Researcher: The target is a DUF1476 domain-containing protein from Alphaproteobacteria: MTTFDKREEGFERKFALDEEQKFKAEARRSKLLGLWVADKLGLSGDAAAAYAKEVVVADLEEAGDADVVRKVTKDLADKGITLPETELRAKMTELYAQAVQEVKAGI
The starting binder is a nanobody: EVQLVESGGGLVQPGGSLRLSCTTSTSRFPFFTPGWYRQAPGKQRELVASITSGGSTNYADSMKGRFTISRDNARNTVFLEMNNLTTEDTAVYYCNADVKVNGVSLGLYWGQGTQVTVSS

This is the structural model for those sequences.
């Protein structure tokens, strides 16, 4: 019933993403994260781009972000870098907000 | 893991036509911007055509309207129809499946390539 009407339809369009926009924001967030992590790993140029692609692929093969968190945490740990999960998730939230703005601007 | 499988390559005489297909294993294909690239021996890989999730097409200038890209989202497939082929079109043709945000490519997936040879 209420799902049919103007259940804040205008409000939802203003503040919500459709499924394509969520998909694009997720992919963009993971690319930004991968580049940020690549810098910490000492990667540059083509190597940094390749790493960022690995992060995007990990994120987009399954819903949710657990695979990305595990990958990034392991890759950093292999280089002797400890990044607390709380800090990683805070960065991911920041980058997702940025990605959402970029996707909306391209609408 | 997402896989891209190209088909439809082969030998063709000058002036001939081929239709390339690329099928993806992901149901998320409707959100992608797939495309075709080619690489001739000793040359860099170059864009041939791409098609956005919304159906807008982009062609390299050198294709001069001889090639047509299309997509079938129900079959997770992108096509390249190539007409009036010349020996200069001989190359390995690669399918790509990509995500673009504000026109910026993320460069996600590539196929293994299919050989197109135009005999002289």
């Amino acid at each position: 019933m209420t799902t049919f009407d103007k259940r804040e339809e205008g409000f939802e369009r203003k503040f919500a993403l459709d499924e394509e926009q969520k998909f694009k924001a997720e992919a963009r967030r993971s690319k930004l994260l991968g580049l940020w992590v690549a810098d910490k790993l000492g990667l540059s140029g083509d190597a940094a781009a390749a790493y960022a692609k690995e992060v995007v692929v990990a994120d987009l093969e399954e819903a949710g972000d657990a695979d990305v968190v595990r990958k990034v945490t392991k890759d950093l740990a292999d280089k002797g870098i400890t990044l607390p999960e709380t800090e990683l998730r805070a960065k991911m939230t920041e980058l997702y907000a940025q990605a959402v703005q970029e996707v909306k601007a391209g609408i | 893991e997402v896989q891209l499988v190209e088909s439809g390559g082969g030998l063709v005489q000058p002036g001939g036509s081929l239709r390339l297909s690329c099928t993806t294993s992901t149901s998320r294909f409707p959100f992608f911007t797939p495309g075709w690239y080619r690489q001739a021996p000793g040359k860099q890989r170059e864009l041939v055509a791409s098609i956005t999730s919304g159906g807008s097409t982009n062609y390299a200038d050198s294709m001069k309207g001889r090639f047509t890209i299309s997509r079938d989202n129900a079959r997770n497939t992108v096509f390249l129809e190539m007409n009036n082929l010349t020996t200069e079109d001989t190359a390995v043709y690669y399918c790509n499946a990509d995500v673009k945000v504000n026109g910026v490519s993320l460069g996600l997936y590539w196929g293994q390539g299919t050989q197109v040879t135009v005999s002289s």
Both are numbered sequentially, without an antibody numbering scheme. How does it sit?

Modeller: Mostly against the target's helices. Binder R28, F31 and F32 in CDR1 and V99 in CDR3 gather around target F23, while S53 in CDR2 hydrogen-bonds to target E20. The rest of CDR3 reaches target A27, R28, K31, K53, V56 and V57. All structures and binding effects here are a model's informed guesses, not measurements.

Researcher: Binder Y109, in CDR3, rests against target V57. Is Y109V worth making?

Modeller: Probably, yes. A gain in binding is predicted, and it becomes the parent sequence. Valine keeps the V57 contact, and binder V2 and T26 now engage target L60 and E61. Binder V101 leaves target R28, and the backbone hydrogen bonds from binder G107 and L108 to target K53 disappear. The smaller side chain may let the nanobody settle differently.

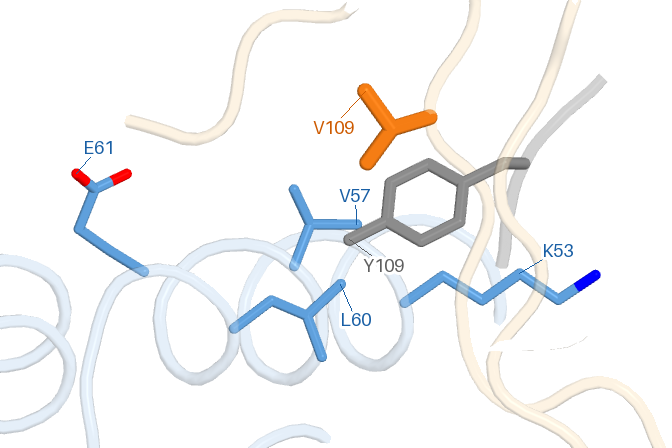
Y109V near target K53, V57, L60 and E61, with the old side chain gray, the new one orange and target residues blue. Each close-up shows one of several predicted models, with close polar atoms joined by dashes; the description keeps to bonds found in a majority of the models.

Researcher: Binder N102, in CDR3, touches target G106 and I107 and hydrogen-bonds to the G106 backbone. How would you classify N102D?

Modeller: Neutral in the prediction, so the parent sequence stays. Aspartate loses that bond and only grazes target K24, R28 and I107. Nearby positive charge may offset the loss.

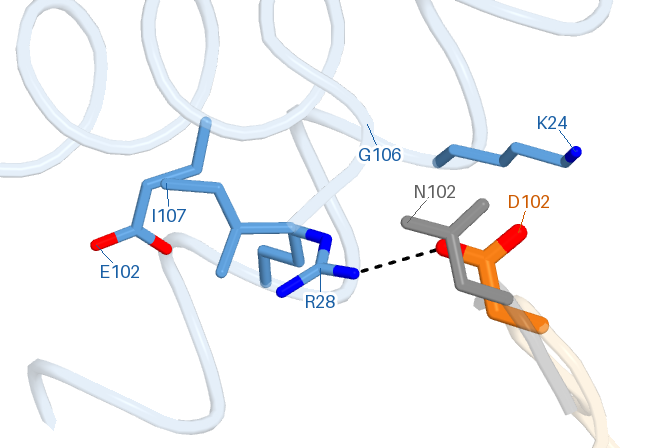
N102D with target K24, R28, E102, G106 and I107.

Researcher: Binder F32, in CDR1, lies against target F23 and L60. Should I prioritize F32H?

Modeller: No, binding is predicted to fall. Histidine reaches the same residues, but its polar ring probably suits these hydrophobic neighbours less well.

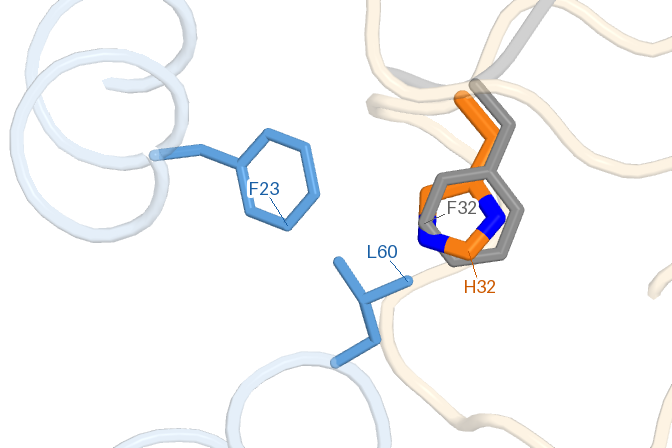
F32H with target F23 and L60.

Researcher: Binder G107, in CDR3, skims target K53, V56 and V57. Is G107Q worthwhile?

Modeller: Probably not; weaker binding is expected. Glutamine only brushes K53, while binder V101, L106 and V109 lose their contacts with target K24, A27 and V57, respectively. Glycine may permit a loop shape that positions those neighbours.

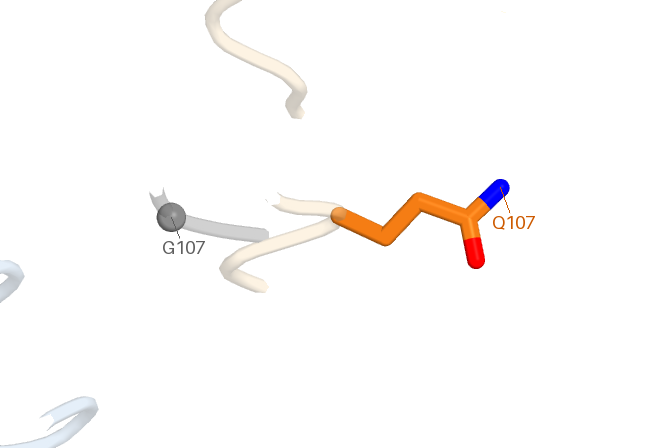
G107Q, with the old binder laid onto the new pose and no target residue close enough to draw.

Researcher: Binder V99, in CDR3, meets target F23 and L60. Is V99W enhancing, neutral or detrimental?

Modeller: Strongly detrimental, by prediction. The model cannot place this mutant reliably. Tryptophan is presumably too bulky for the space valine fills.

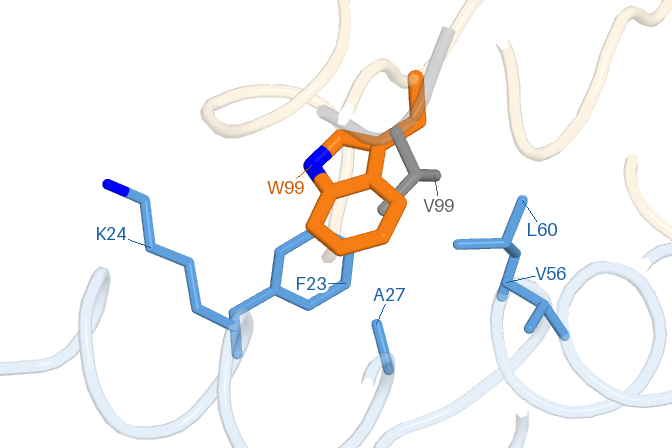
V99W with target F23, K24, A27, V56 and L60.

Researcher: Binder L108, in CDR3, has only a glancing contact with target V57. Does L108I deserve priority?

Modeller: Yes, predicted binding rises, and this is the new parent sequence. Isoleucine is just as marginal to V57, so the contacts don't explain the gain. Branching near the backbone might steady the loop.

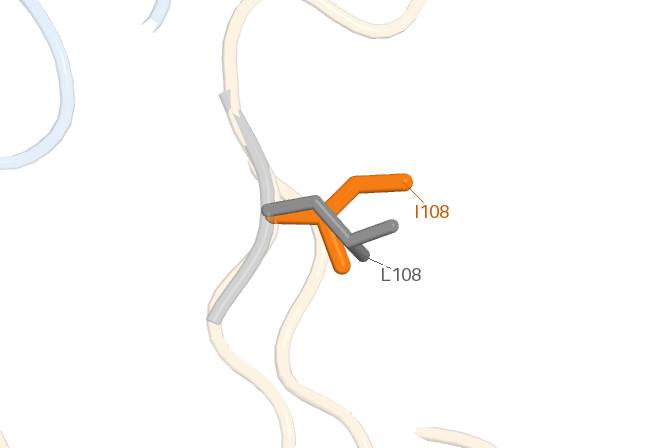
L108I, with no target residue close enough to draw.

Researcher: Binder F31, in CDR1, covers target E19, E20 and F23. Is F31V worth a try?

Modeller: Probably not; a large drop in binding is predicted, and no trustworthy arrangement of the complex emerges. Valine is smaller and branches near the backbone, but this mutant alone cannot show which property matters.

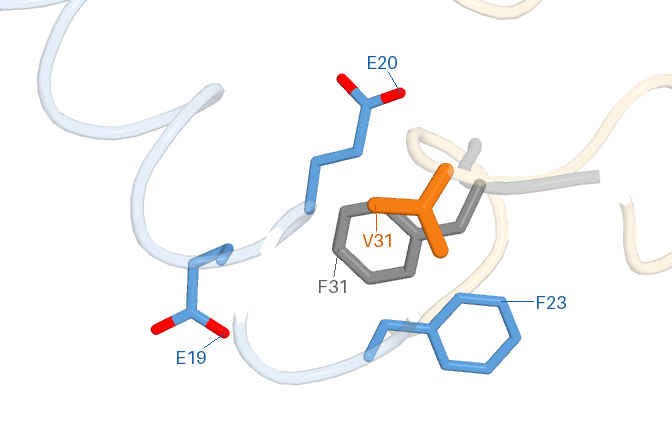
F31V with target E19, E20 and F23.

Researcher: Binder R28, in CDR1, touches target F23, L60 and E62 and forms a salt bridge with E26. How does R28I classify?

Modeller: As severely detrimental to predicted binding, with the docking left uncertain. Isoleucine is hydrophobic like arginine's stem, but it lacks the reach and charge to pair with E26, which probably matters.

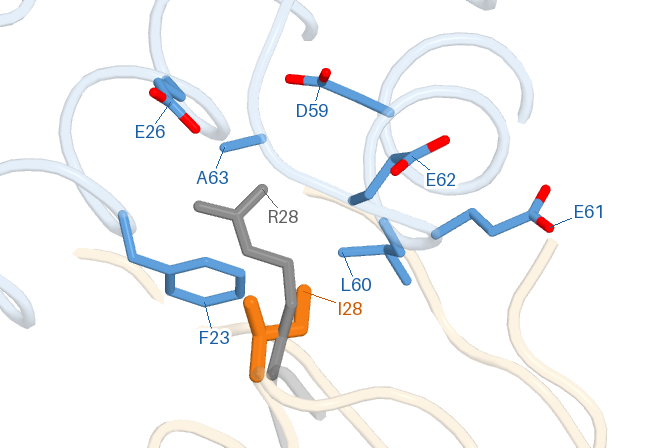
R28I laid onto the earlier design's pose, with target F23, E26, D59, L60, E61, E62 and A63.

Researcher: At that same arginine, should R28F be a priority?

Modeller: No, binding is expected to weaken, though less than with isoleucine. The ring keeps target F23, L60 and E62 and adds A63, but the salt bridge goes, as does a hydrogen bond from binder T26 to the target E61 backbone. A large hydrophobic surface seems to replace only part of arginine's role.

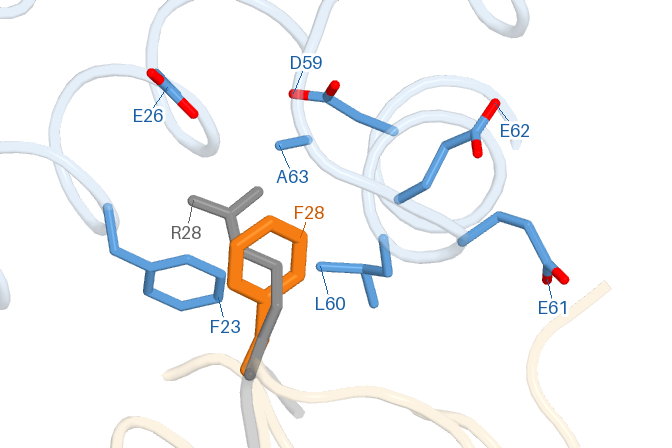
R28F with target F23, E26, D59, L60, E61, E62 and A63.

Researcher: Back to binder F31, over target E19, E20 and F23. Is F31Y worth it?

Modeller: Not for binding; little change is expected, and the parent sequence keeps F31. Tyrosine covers the same residues, and its hydroxyl apparently adds nothing useful.

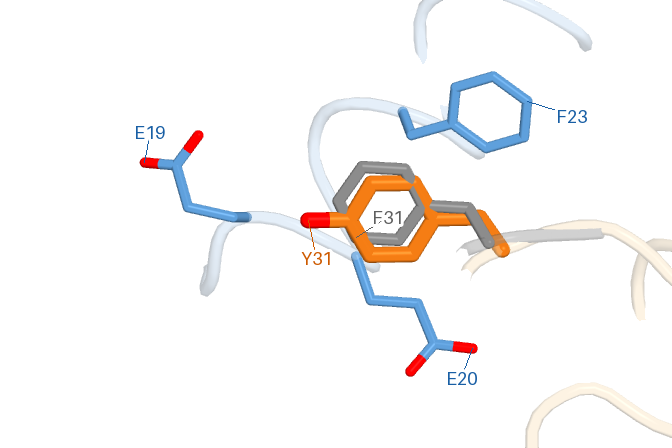
F31Y with target E19, E20 and F23.

Researcher: With I108 in the parent sequence, binder N102 sits against target G106. How would you class N102D now?

Modeller: Detrimental in this prediction. Aspartate trades G106 for a salt bridge with target R28. The charge may cost more to remove from water than the pairing repays, though the contacts don't settle why it was neutral before.

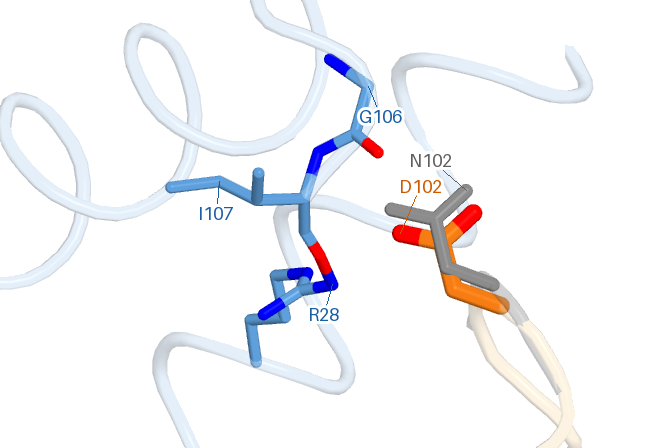
N102D with target R28, G106 and I107.

Researcher: Binder V99 still contacts target F23 and L60. Should I prioritize V99M?

Modeller: No, predicted binding falls sharply. Methionine keeps both partners and also reaches target K24 and A27. Taken with tryptophan, this suggests a tight space where a longer side chain crowds the interface, even while touching more of it.

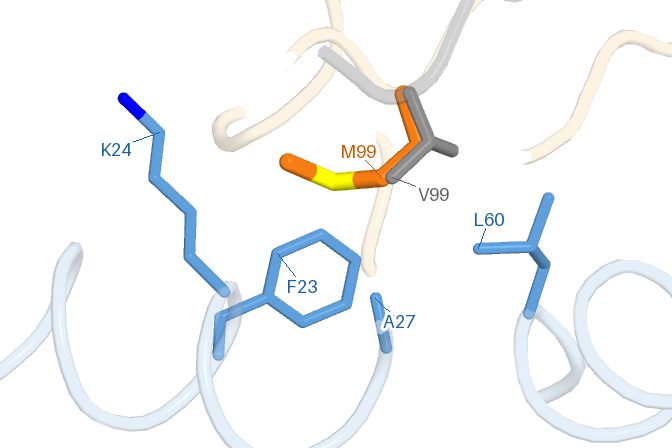
V99M with target F23, K24, A27 and L60.

Researcher: Binder V109 leans on target V57. Would V109I pay off?

Modeller: Not in binding, which is predicted to stay about level, so valine remains. Isoleucine adds target L60, but binder T26 loses its bond to the target E61 backbone and binder R28 leaves target E62. These changes may cancel.

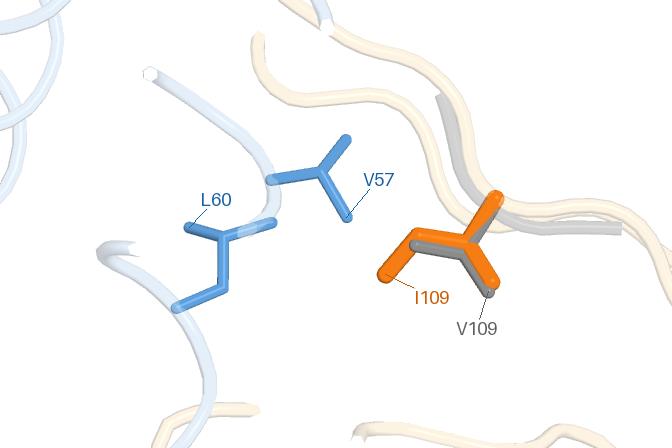
V109I with target V57 and L60.

Researcher: Binder F32 touches target F23 and L60, and binder L106, in CDR3, touches target A27, K31 and V56. What is the effect of F32V/L106M?

Modeller: Enhancing, as modelled, and both mutations enter the parent sequence. V32 keeps only F23, M106 keeps K31 and V56, and binder V99 gains target V56. The hydrophobic surfaces may fit together better, but neither mutation can be credited separately.

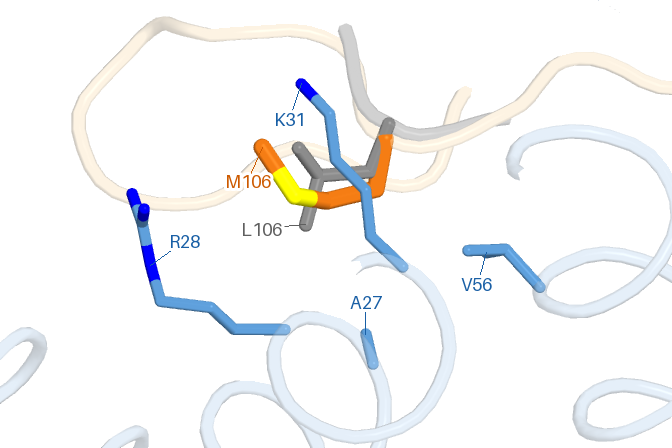
L106M with target A27, R28, K31 and V56.

Researcher: Binder M106 now lies against target K31 and V56. Should M106F go high on my list?

Modeller: Yes, stronger binding is predicted, making this the parent sequence. Phenylalanine keeps both and adds target A27 and R28, although binder N102 no longer nestles against target G106. A broad ring probably suits this patch of small hydrophobic residues and arginine and lysine stems.

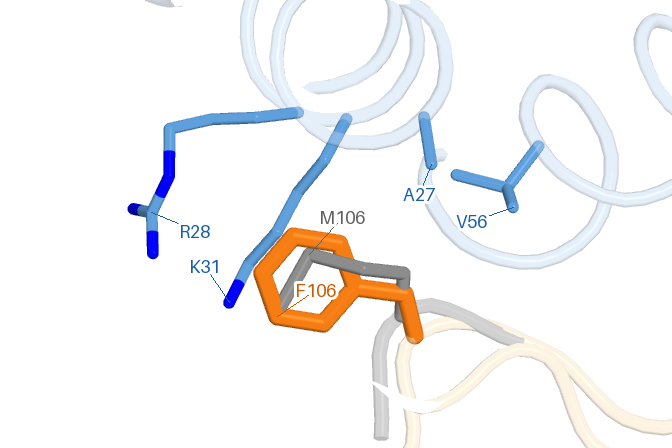
M106F with target A27, R28, K31 and V56.

Researcher: Binder R28 now touches target F23, L60, E62 and A63, pairs with E26 and hydrogen-bonds to the D59 backbone. Is R28D worth making?

Modeller: Probably not; binding is predicted to fall steeply, and the model finds no convincing placement. Aspartate would put a short, negative side chain among target E26, D59 and E62, likely turning attraction into repulsion.

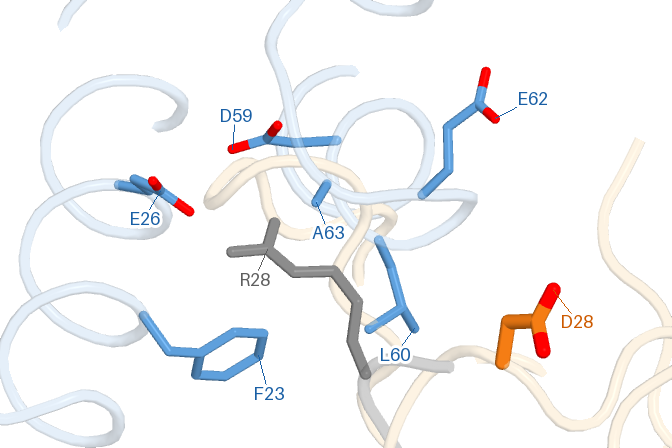
R28D laid onto the earlier design's pose, with target F23, E26, D59, L60, E62 and A63.

Researcher: Binder F31 still spans target E19, E20 and F23. Is F31G enhancing, neutral or detrimental?

Modeller: About neutral in the prediction, and the parent sequence is unchanged. Glycine hardly reaches F23, and binder S53 loses its hydrogen bond to target E20. The ring therefore looks dispensable here, so lost bulk alone is a poor explanation for F31V. Valine's branching or the different parent sequence could matter; the contacts don't say.

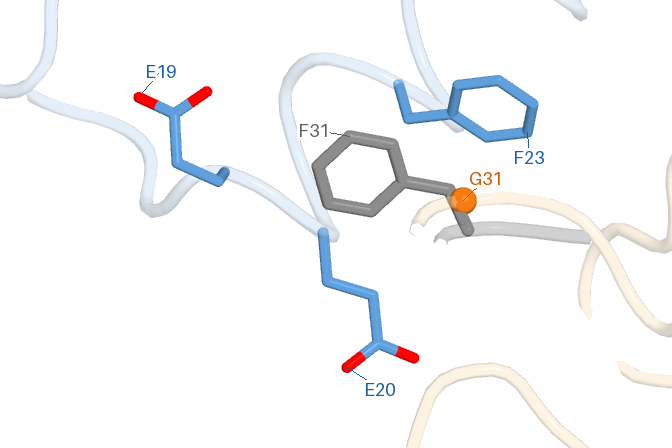
F31G with target E19, E20 and F23.

Researcher: Which design comes out best overall?

Modeller: The one carrying F32V/L106F/L108I/Y109V. It is predicted to bind far better than the start, with a confidently modelled interface.
Its sequence is: EVQLVESGGGLVQPGGSLRLSCTTSTSRFPFVTPGWYRQAPGKQRELVASITSGGSTNYADSMKGRFTISRDNARNTVFLEMNNLTTEDTAVYYCNADVKVNGVSFGIVWGQGTQVTVSS

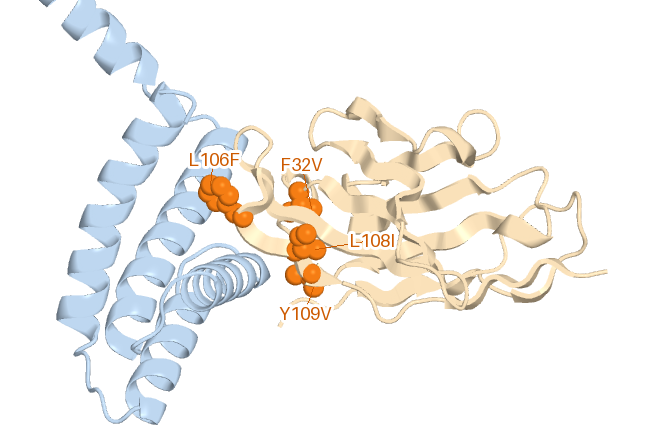
The whole final complex, with the target pale blue, the binder pale orange and side chains that differ from the start as orange spheres.

Researcher: So what does this target want from a binder?

Modeller: The predictions favor close hydrophobic coverage of target F23, V56, V57 and L60, with a positive charge beside target E26. Binder 28 does best as arginine, which supplies both a long stem and that charge. Binder 99 favors compact valine. At binder 106, phenylalanine improves on methionine across target A27, R28, K31 and V56, and at 109, valine or isoleucine suits target V57.

Around these, the binder favors glycine at 107 and isoleucine at 108. Valine fits at 32, though its benefit is never isolated, and position 31 tolerates phenylalanine, tyrosine or glycine. Binder E1, V2 and T26 hold the edge at target L60 and E61.

The predictions argue against replacing the binder's R28, especially with an acid, and against enlarging 99 or placing histidine at 32, valine at 31 or glutamine at 107. Aspartate at 102 offers no predicted gain, even with a salt bridge. Extra contacts are a poor guide on their own, since they accompany a predicted gain at 106 and a large predicted loss at 99.